Nanobody mutations against a Campylobacter ureolyticus phage head closure protein

Target, phage head closure protein: MRVGKLRHRIEIYKFDEIFNEYGEAELKEVFVKKIWAFMDAIKGDEKYINDKQMSEVDYKFEIRFLKNLDESYFIKFKDKIFDIKSVINPYEKNERLLLNCTQRKRDYK

Starting nanobody, numbered sequentially: QVQLVESGGGLVQAGGSLRLSCAASGSLLRYRIVGWYRQAPGKQRELVAAILSSRVILYADSVKGRFTLSRDNAKNTVYLQMNSLKPEDTAVYYCNVYGEESYWGQGTQVTVSS

Modelled complex:
Amino acid sequence: MRVGKLRHRIEIYKFDEIFNEYGEAELKEVFVKKIWAFMDAIKGDEKYINDKQMSEVDYKFEIRFLKNLDESYFIKFKDKIFDIKSVINPYEKNERLLLNCTQRKRDYK
Amino acid sequence: QVQLVESGGGLVQAGGSLRLSCAASGSLLRYRIVGWYRQAPGKQRELVAAILSSRVILYADSVKGRFTLSRDNAKNTVYLQMNSLKPEDTAVYYCNVYGEESYWGQGTQVTVSS
């Protein structure tokens, strides 16, 4: 464990097309896998900085390398959904991925 | 409640173009996952294109390169630009907002004559 940071179990999801009992297509959130991630929050009073990247991103996740992960996937963690804005493979070494994410807004009732 | 008003359907010759619009009230589409679906007579409804809240756009293979989905946040409207239309694109097209409660428009007919 990195000093000063906690590892968290996050769930990676994607959208897929499914068919209901009438054969009609619908989008469904499909579980892909559960993985350890380091997580940095950028919201509120904890991460107040003037970096443009930080102002556009709510959270950053660091995970081990996963093939074919891109911005069409999203993360679920503690009843929140995080949409991936960018996936960075440092130096193209396929060792780890840095995920810059925004928290998905809730629908109003 | 989300209310969706679709427009832009009609009759067009093969090779032609149409632009479908889906205007929303009751929710801002910029924060929603919005999809276009179509259903031809006697066939199952199929996904045509969807814009995710991350702004990633998914297209069905059958429409890639011909259809373009876009969103105008100022007008709270999603568009489906359909180019190089084929008779097999003939269907009722539906706008959908994804969620635990799914919202659908009434549909707009697109007819492509040969």

All structures and effects on binding here were computed, not measured, and each outcome reflects how a structure prediction model scored the interface.

1. Ile33 to Asn, in the nanobody's CDR1, scored far below the starting design, which was the initial baseline. The isoleucine had rested against target Phe15, and the mutant could not be placed with confidence. A small polar amide was probably a poor partner for that aromatic ring.

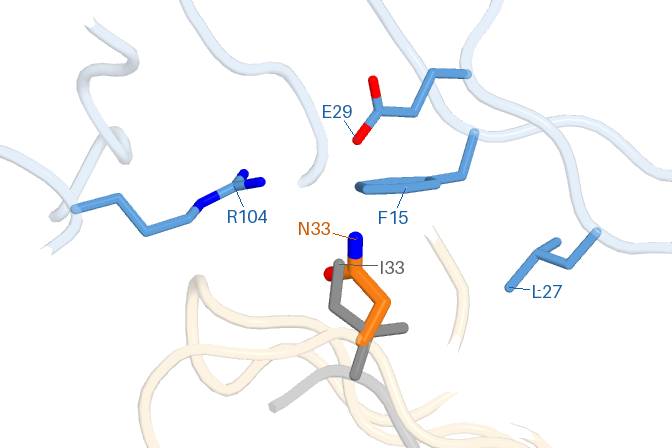
Ile33 to Asn with target Phe15, Leu27, Glu29 and Arg104, colored like all the close-ups with the old side chain gray, the new one orange and target residues blue. These views use one predicted model apiece and draw its polar contacts as dashes; the discussion ignores those that don't recur across predictions.

2. Tyr98 to Asn, in CDR3, was inferior by the score. The tyrosine had lain across target Phe15, Leu27 and Glu29, whereas the mutant had no reliable binding pose. Asparagine likely offered too little surface to cover those strand residues.

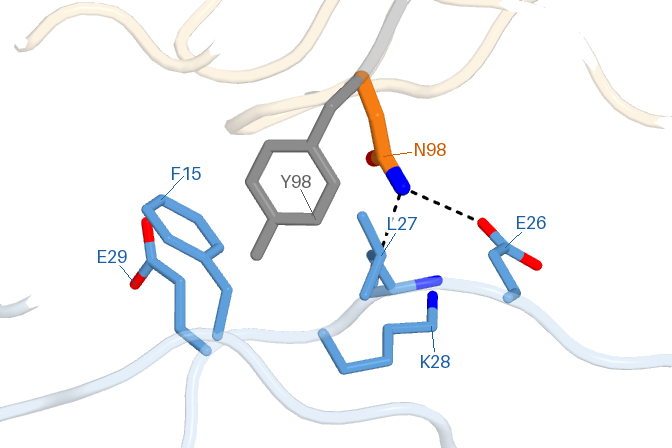
Tyr98 to Asn, shown with target Phe15, Leu27 and Glu29.

3. With Ile33 to Gly, the modelled interface deteriorated sharply, and no dependable pose emerged. Glycine left no side chain to meet target Phe15 and would also have loosened the backbone, either of which could explain the loss.

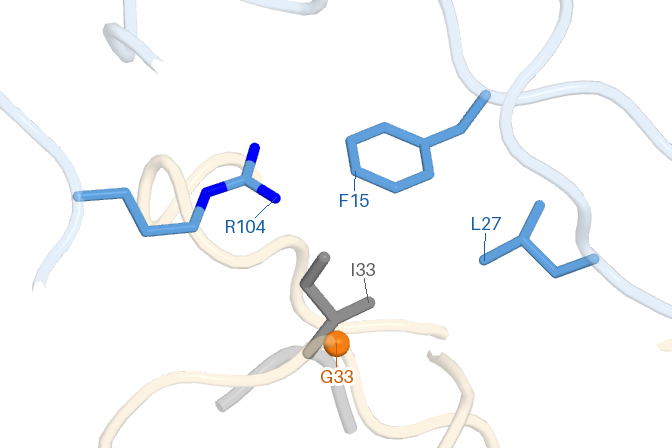
Ile33 to Gly near target Phe15, Leu27 and Arg104.

4. Arg30 to Trp and Tyr31 to Ala, made together in CDR1, scored above the baseline. Arg30 had made no persistent contact, but the backbone of Trp30 hydrogen-bonded to target Arg104. Tyr31 had leaned on target Lys105, while Ala31 only grazed Arg104.

The pose also shifted. Nanobody Arg32 gained packing against target Phe15 and a salt bridge to Glu29, and nanobody Ile33 reached target Leu27, while Tyr98 lost its contacts with target Leu27 and Glu29. The gain may have come from this reseating, but this mutant could not divide the credit between the two mutations. Both were carried forward.

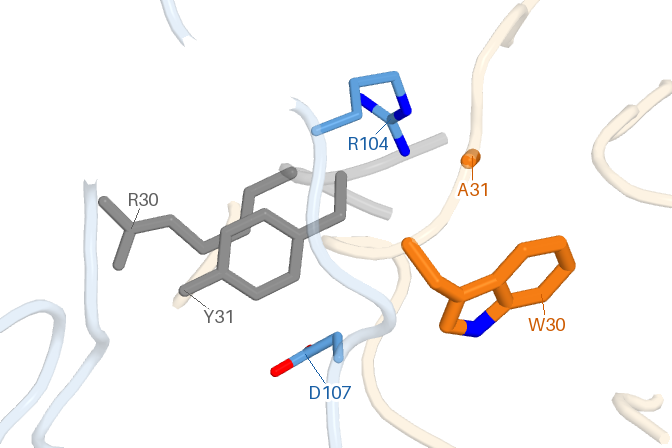
Arg30 to Trp and Tyr31 to Ala with target Arg104 and Asp107, the old binder laid onto the new pose.

5. Leu52 to Asn, in CDR2, was markedly inferior by the score. Leucine had packed against target Phe15 and Ser72, and without it the nanobody's placement became uncertain. Since asparagine is similar in size, the loss of nonpolar character beside Phe15 was the likelier problem.

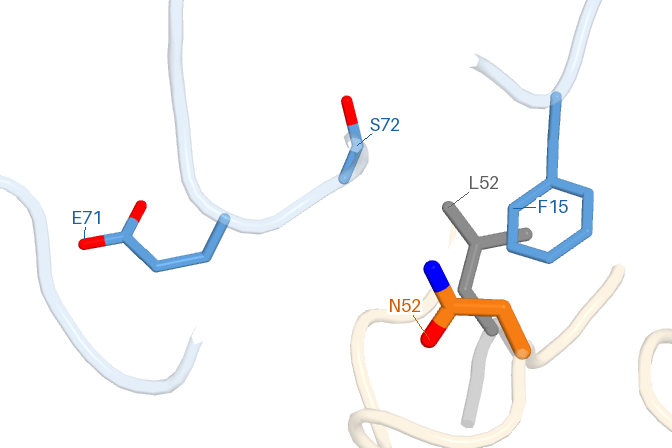
Leu52 to Asn beside target Phe15, Glu71 and Ser72.

6. Trp30 to Ile scored below the baseline. The backbone hydrogen bond to target Arg104 disappeared, and isoleucine found no lasting contact. The pose moved, undoing much of the earlier rearrangement: Arg32 let go of target Phe15 and Glu29, Ile33 left target Leu27, and Tyr98 returned to target Leu27 and Glu29. This suggested that the large indole helped position CDR1 in a way that a smaller hydrophobic group could not.

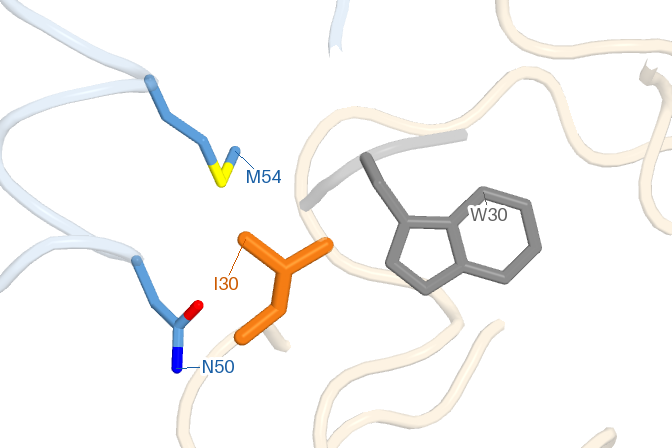
Trp30 to Ile with target Asn50 and Met54, the old binder laid onto the new pose.

7. The modelled interface deteriorated with Ser53 to Val, in CDR2. Serine had hydrogen-bonded to target Asp83, and valine merely sat against it. A carboxylate generally prefers a hydrogen-bond donor to a hydrocarbon neighbor, which probably accounted for the drop.

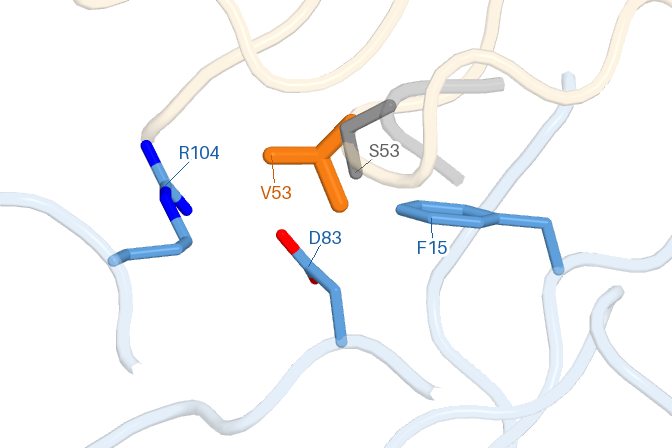
Ser53 to Val with target Phe15, Asp83 and Arg104.

8. Ile33 to Pro scored far below the baseline. Isoleucine by now touched both Phe15 and Leu27 of the target, while the proline mutant gave no trustworthy pose. Proline has less reach and no backbone NH, so it may have disturbed both the packing and the local fold.

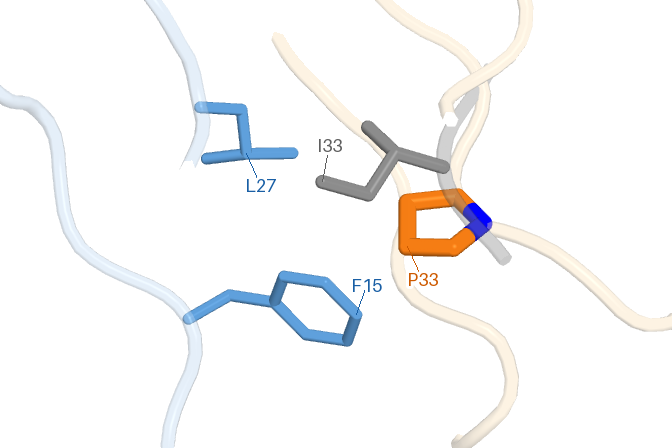
Ile33 to Pro next to target Phe15 and Leu27.

9. Trp30 to Arg, which restored the original residue while keeping Ala31, was greatly inferior by the score. Where Trp30 had supported a backbone hydrogen bond to target Arg104, there was now no convincing pose at all. A positive charge may have been unwelcome near that arginine. With alanine at 31, at least, the tryptophan mattered.

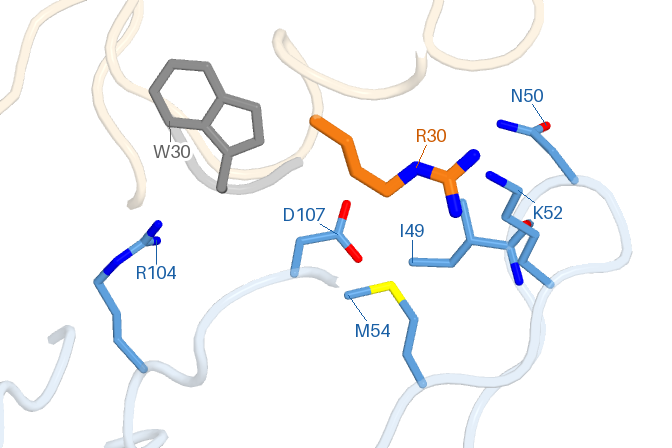
Trp30 to Arg with target Ile49, Asn50, Met54 and Arg104, the mutant laid onto the earlier design's pose.

10. With Ile33 to Tyr, the modelled interface improved. Tyrosine kept the packing against target Phe15 and Leu27 and added a hydrogen bond to the Leu27 backbone. Nanobody Leu29 also picked up target Tyr108. A ring tipped with a hydroxyl seemed well suited to a spot offering both hydrophobic side chains and an accessible strand backbone. This mutant became the baseline.

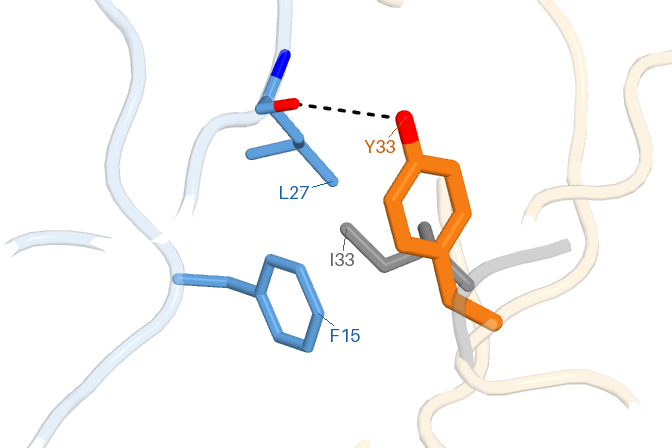
Ile33 to Tyr, shown with target Phe15 and Leu27.

11. Ser53 to Asn scored below that baseline. The hydrogen bond to target Asp83 gave way to bonds with the backbone of target Glu71, Ser72 and Tyr73, and the pose shifted. Nanobody Arg55 gained contact with target Lys85, but Ser54 lost its bond to the target Glu71 backbone and Leu29 left target Tyr108. The new hydrogen bonds apparently did not make up for those they displaced.

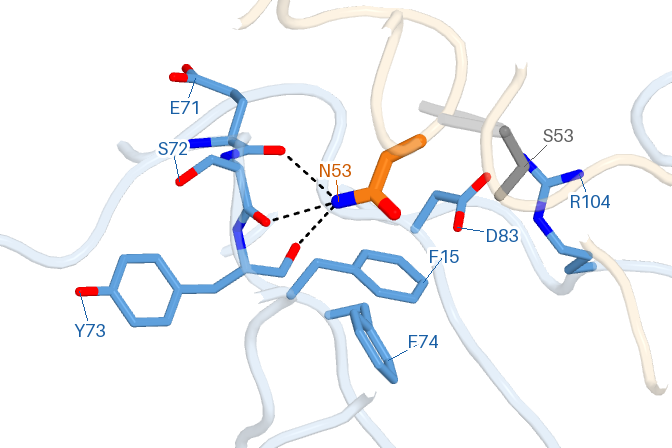
Ser53 to Asn with target Glu71, Ser72, Tyr73 and Asp83.

12. Ala31 to Asp combined with Tyr33 to Phe made the modelled interface deteriorate severely, leaving no reliable pose. Ala31 had only brushed target Arg104, while Tyr33 had packed on target Phe15 and Leu27 and bonded to the Leu27 backbone. Phenylalanine lacks the hydroxyl, and aspartate put a charge at the edge of the interface. Either mutation, or both, could have been responsible.

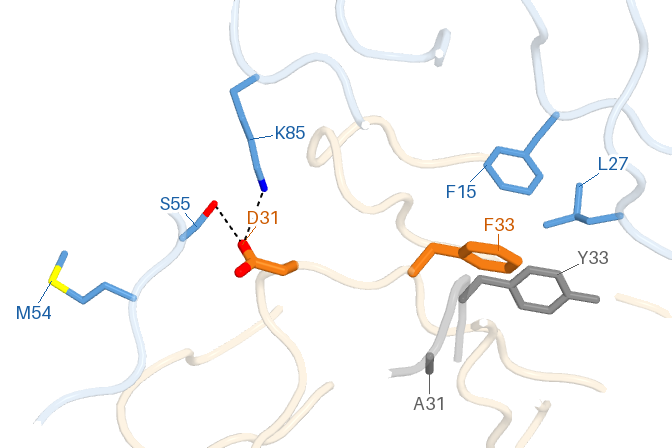
Ala31 to Asp and Tyr33 to Phe with target Phe15, Leu27, Met54 and Lys85.

13. Ser54 to Gly, in CDR2, was far inferior by the score. Serine's hydrogen bond to the target Glu71 backbone vanished with nothing in its place, and nanobody Leu52 came off target Phe15. New contacts from Tyr37 to target Ala25 and from Arg55 to target Lys85 did not compensate. The serine may have been pinning CDR2 against the target's loop.

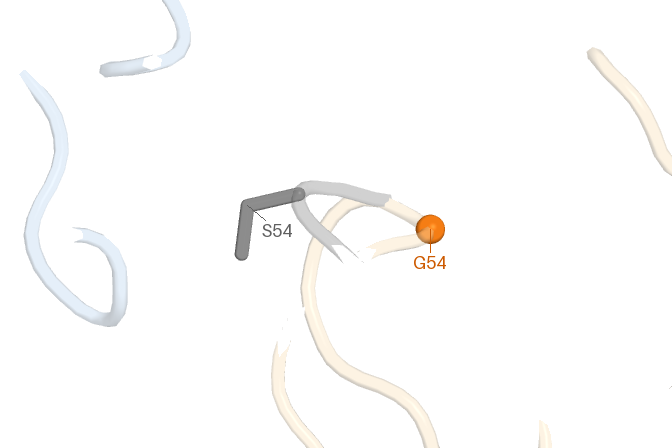
Ser54 to Gly, the old binder laid onto the new pose, with no target residue close enough to draw.

14. Arg32 to Gln, in CDR1, scored below the baseline. Arginine had packed against target Phe15, Phe74, Ile81 and Arg104 and formed a salt bridge with Glu29, while glutamine kept only Phe15. Elsewhere, Ser54 gained target Asp83 and Tyr98 gained target Lys28, but Leu29 lost target Tyr108. The mutation removed a like-charge approach to Arg104, yet arginine's reach and salt bridge appeared to be worth more.

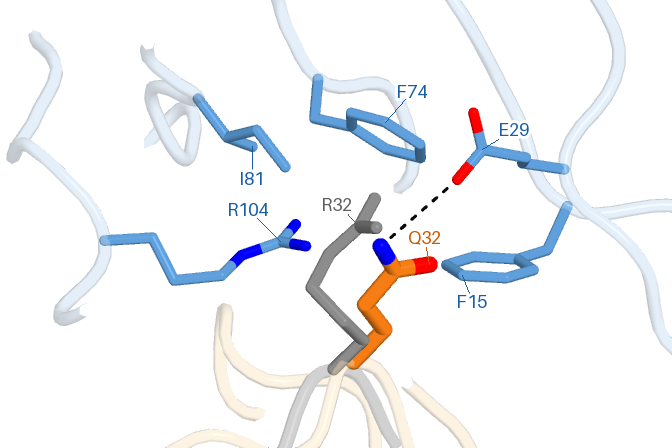
Arg32 to Gln among target Phe15, Glu29, Phe74, Ile81 and Arg104.

15. Tyr33 to Val, paired with Leu58 to Tyr in CDR2, scored far below the baseline. Valine retained target Phe15 but lost both the packing and the hydrogen bond to Leu27. Leu58 had also touched target Leu27, whereas Tyr58 made no stable contact. Nanobody Leu29 traded target Tyr108 for Ile49, and Trp30 reached target Arg106. Withdrawing from Leu27 at both positions plausibly caused the drop, though their shares could not be separated.

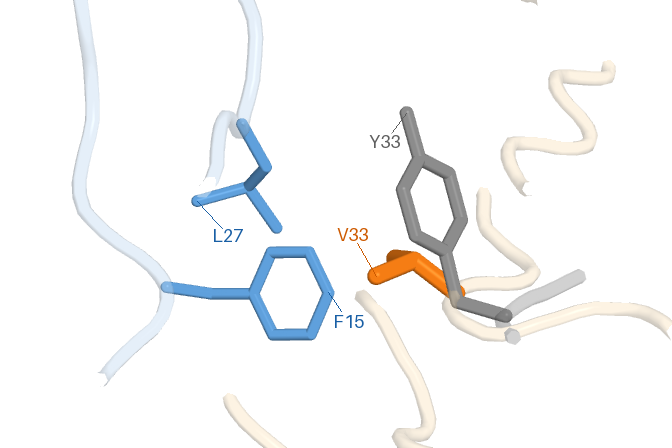
Tyr33 to Val near target Phe15 and Leu27.

16. Ser53 to Arg was superior by the score. In place of serine's hydrogen bond, arginine formed a salt bridge with target Asp83 and packed against Asp83 and Arg104, while its backbone hydrogen-bonded to target Lys85. Nanobody Leu29 moved from target Tyr108 to Ile49 and Asn50. Unlike valine or asparagine, arginine strengthened the modelled pairing with Asp83, which seemed to outweigh the nearby positive charge of Arg104. The mutation was kept in the baseline.

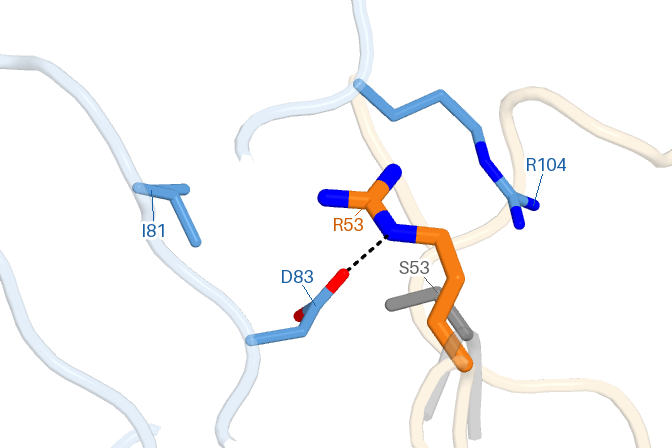
Ser53 to Arg with target Ile81, Asp83 and Arg104.

17. The modelled interface deteriorated with Arg32 to Tyr. The ring lay against target Phe15, Glu29 and Arg104, but the Glu29 salt bridge and the contacts with Phe74 and Ile81 were gone. Nanobody Leu29 also lost target Ile49, Asn50 and its backbone bond to Arg104. Gains elsewhere, including a salt bridge from Arg45 to target Glu24, were not enough. As with glutamine, the result pointed to a preference for a long, positively charged side chain.

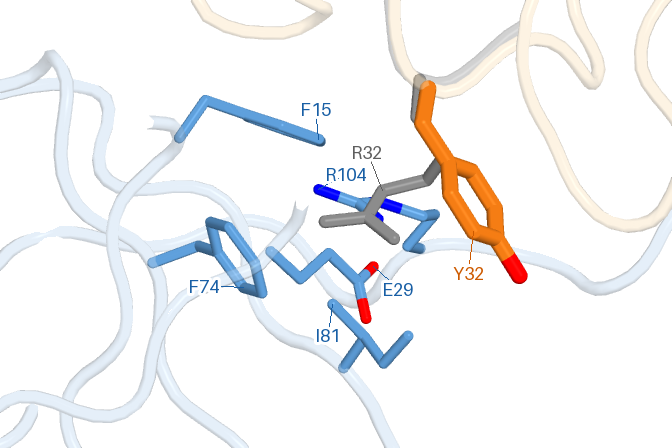
Arg32 to Tyr with target Phe15, Glu29, Phe74, Ile81 and Arg104.

18. Ser54 to Ile scored far below the baseline. Isoleucine gave up the hydrogen bond to the target Glu71 backbone and pressed against Asp83 instead, while nanobody Leu58 lost target Leu27. Because glycine and isoleucine both did badly despite their very different sizes, the missing hydroxyl was the simplest shared explanation.

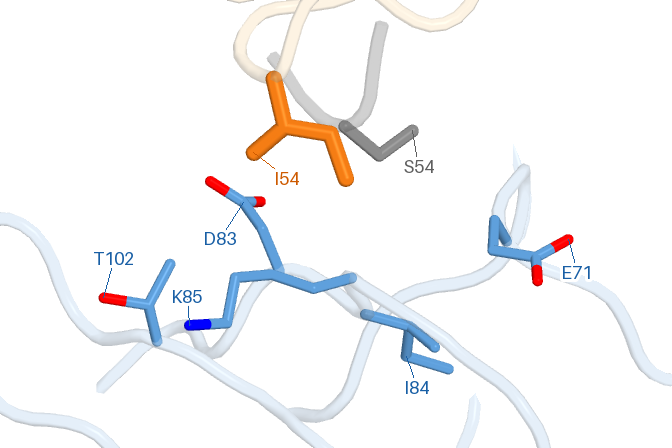
Ser54 to Ile with target Glu71, Asp83 and Lys85.

The best design overall was mutant 16, which carried Arg30 to Trp, Tyr31 to Ala, Ile33 to Tyr and Ser53 to Arg. It scored far above the starting nanobody, and its interface was predicted with confidence.

Final nanobody: QVQLVESGGGLVQAGGSLRLSCAASGSLLWARYVGWYRQAPGKQRELVAAILRSRVILYADSVKGRFTLSRDNAKNTVYLQMNSLKPEDTAVYYCNVYGEESYWGQGTQVTVSS

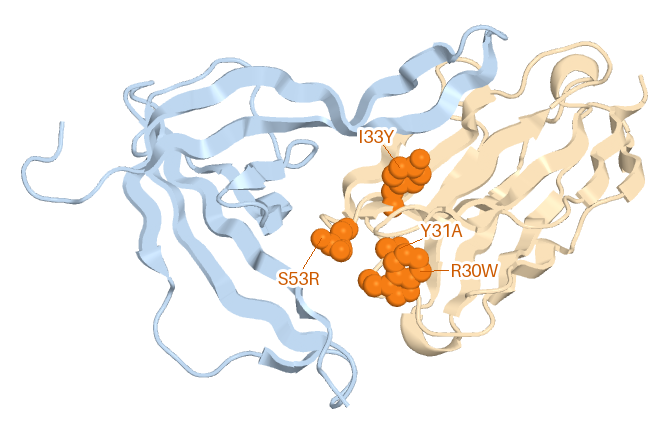
The whole final complex, with the target pale blue, the nanobody pale orange and the side chains that differ from the start as orange spheres.

The predictions favored a binder that covered target Phe15 and Leu27 with sizeable hydrophobic or aromatic side chains. Tyr33 did this while also bonding to the Leu27 backbone, helped by Leu52 and Tyr98 on Phe15 and Leu58 on Leu27. Around that core, they favored arginines at 32 and 53 to pair with target Glu29 and Asp83, and serine at 54 to bond to the target Glu71 backbone. Tryptophan was preferred at 30, where it finally packed on target Met54 and Arg106. Framework residues Tyr37, Gln44, Arg45 and Leu47 also contacted the target, mainly from Tyr22 to Leu27, but were never varied.

The models argued against asparagine at 33, 52 or 98, glycine or proline at 33, and isoleucine or arginine in place of Trp30. They also disfavored neutral replacements for Arg32, losing the hydroxyl at 54, and side chains at 53 that gave up the polar pairing with target Asp83.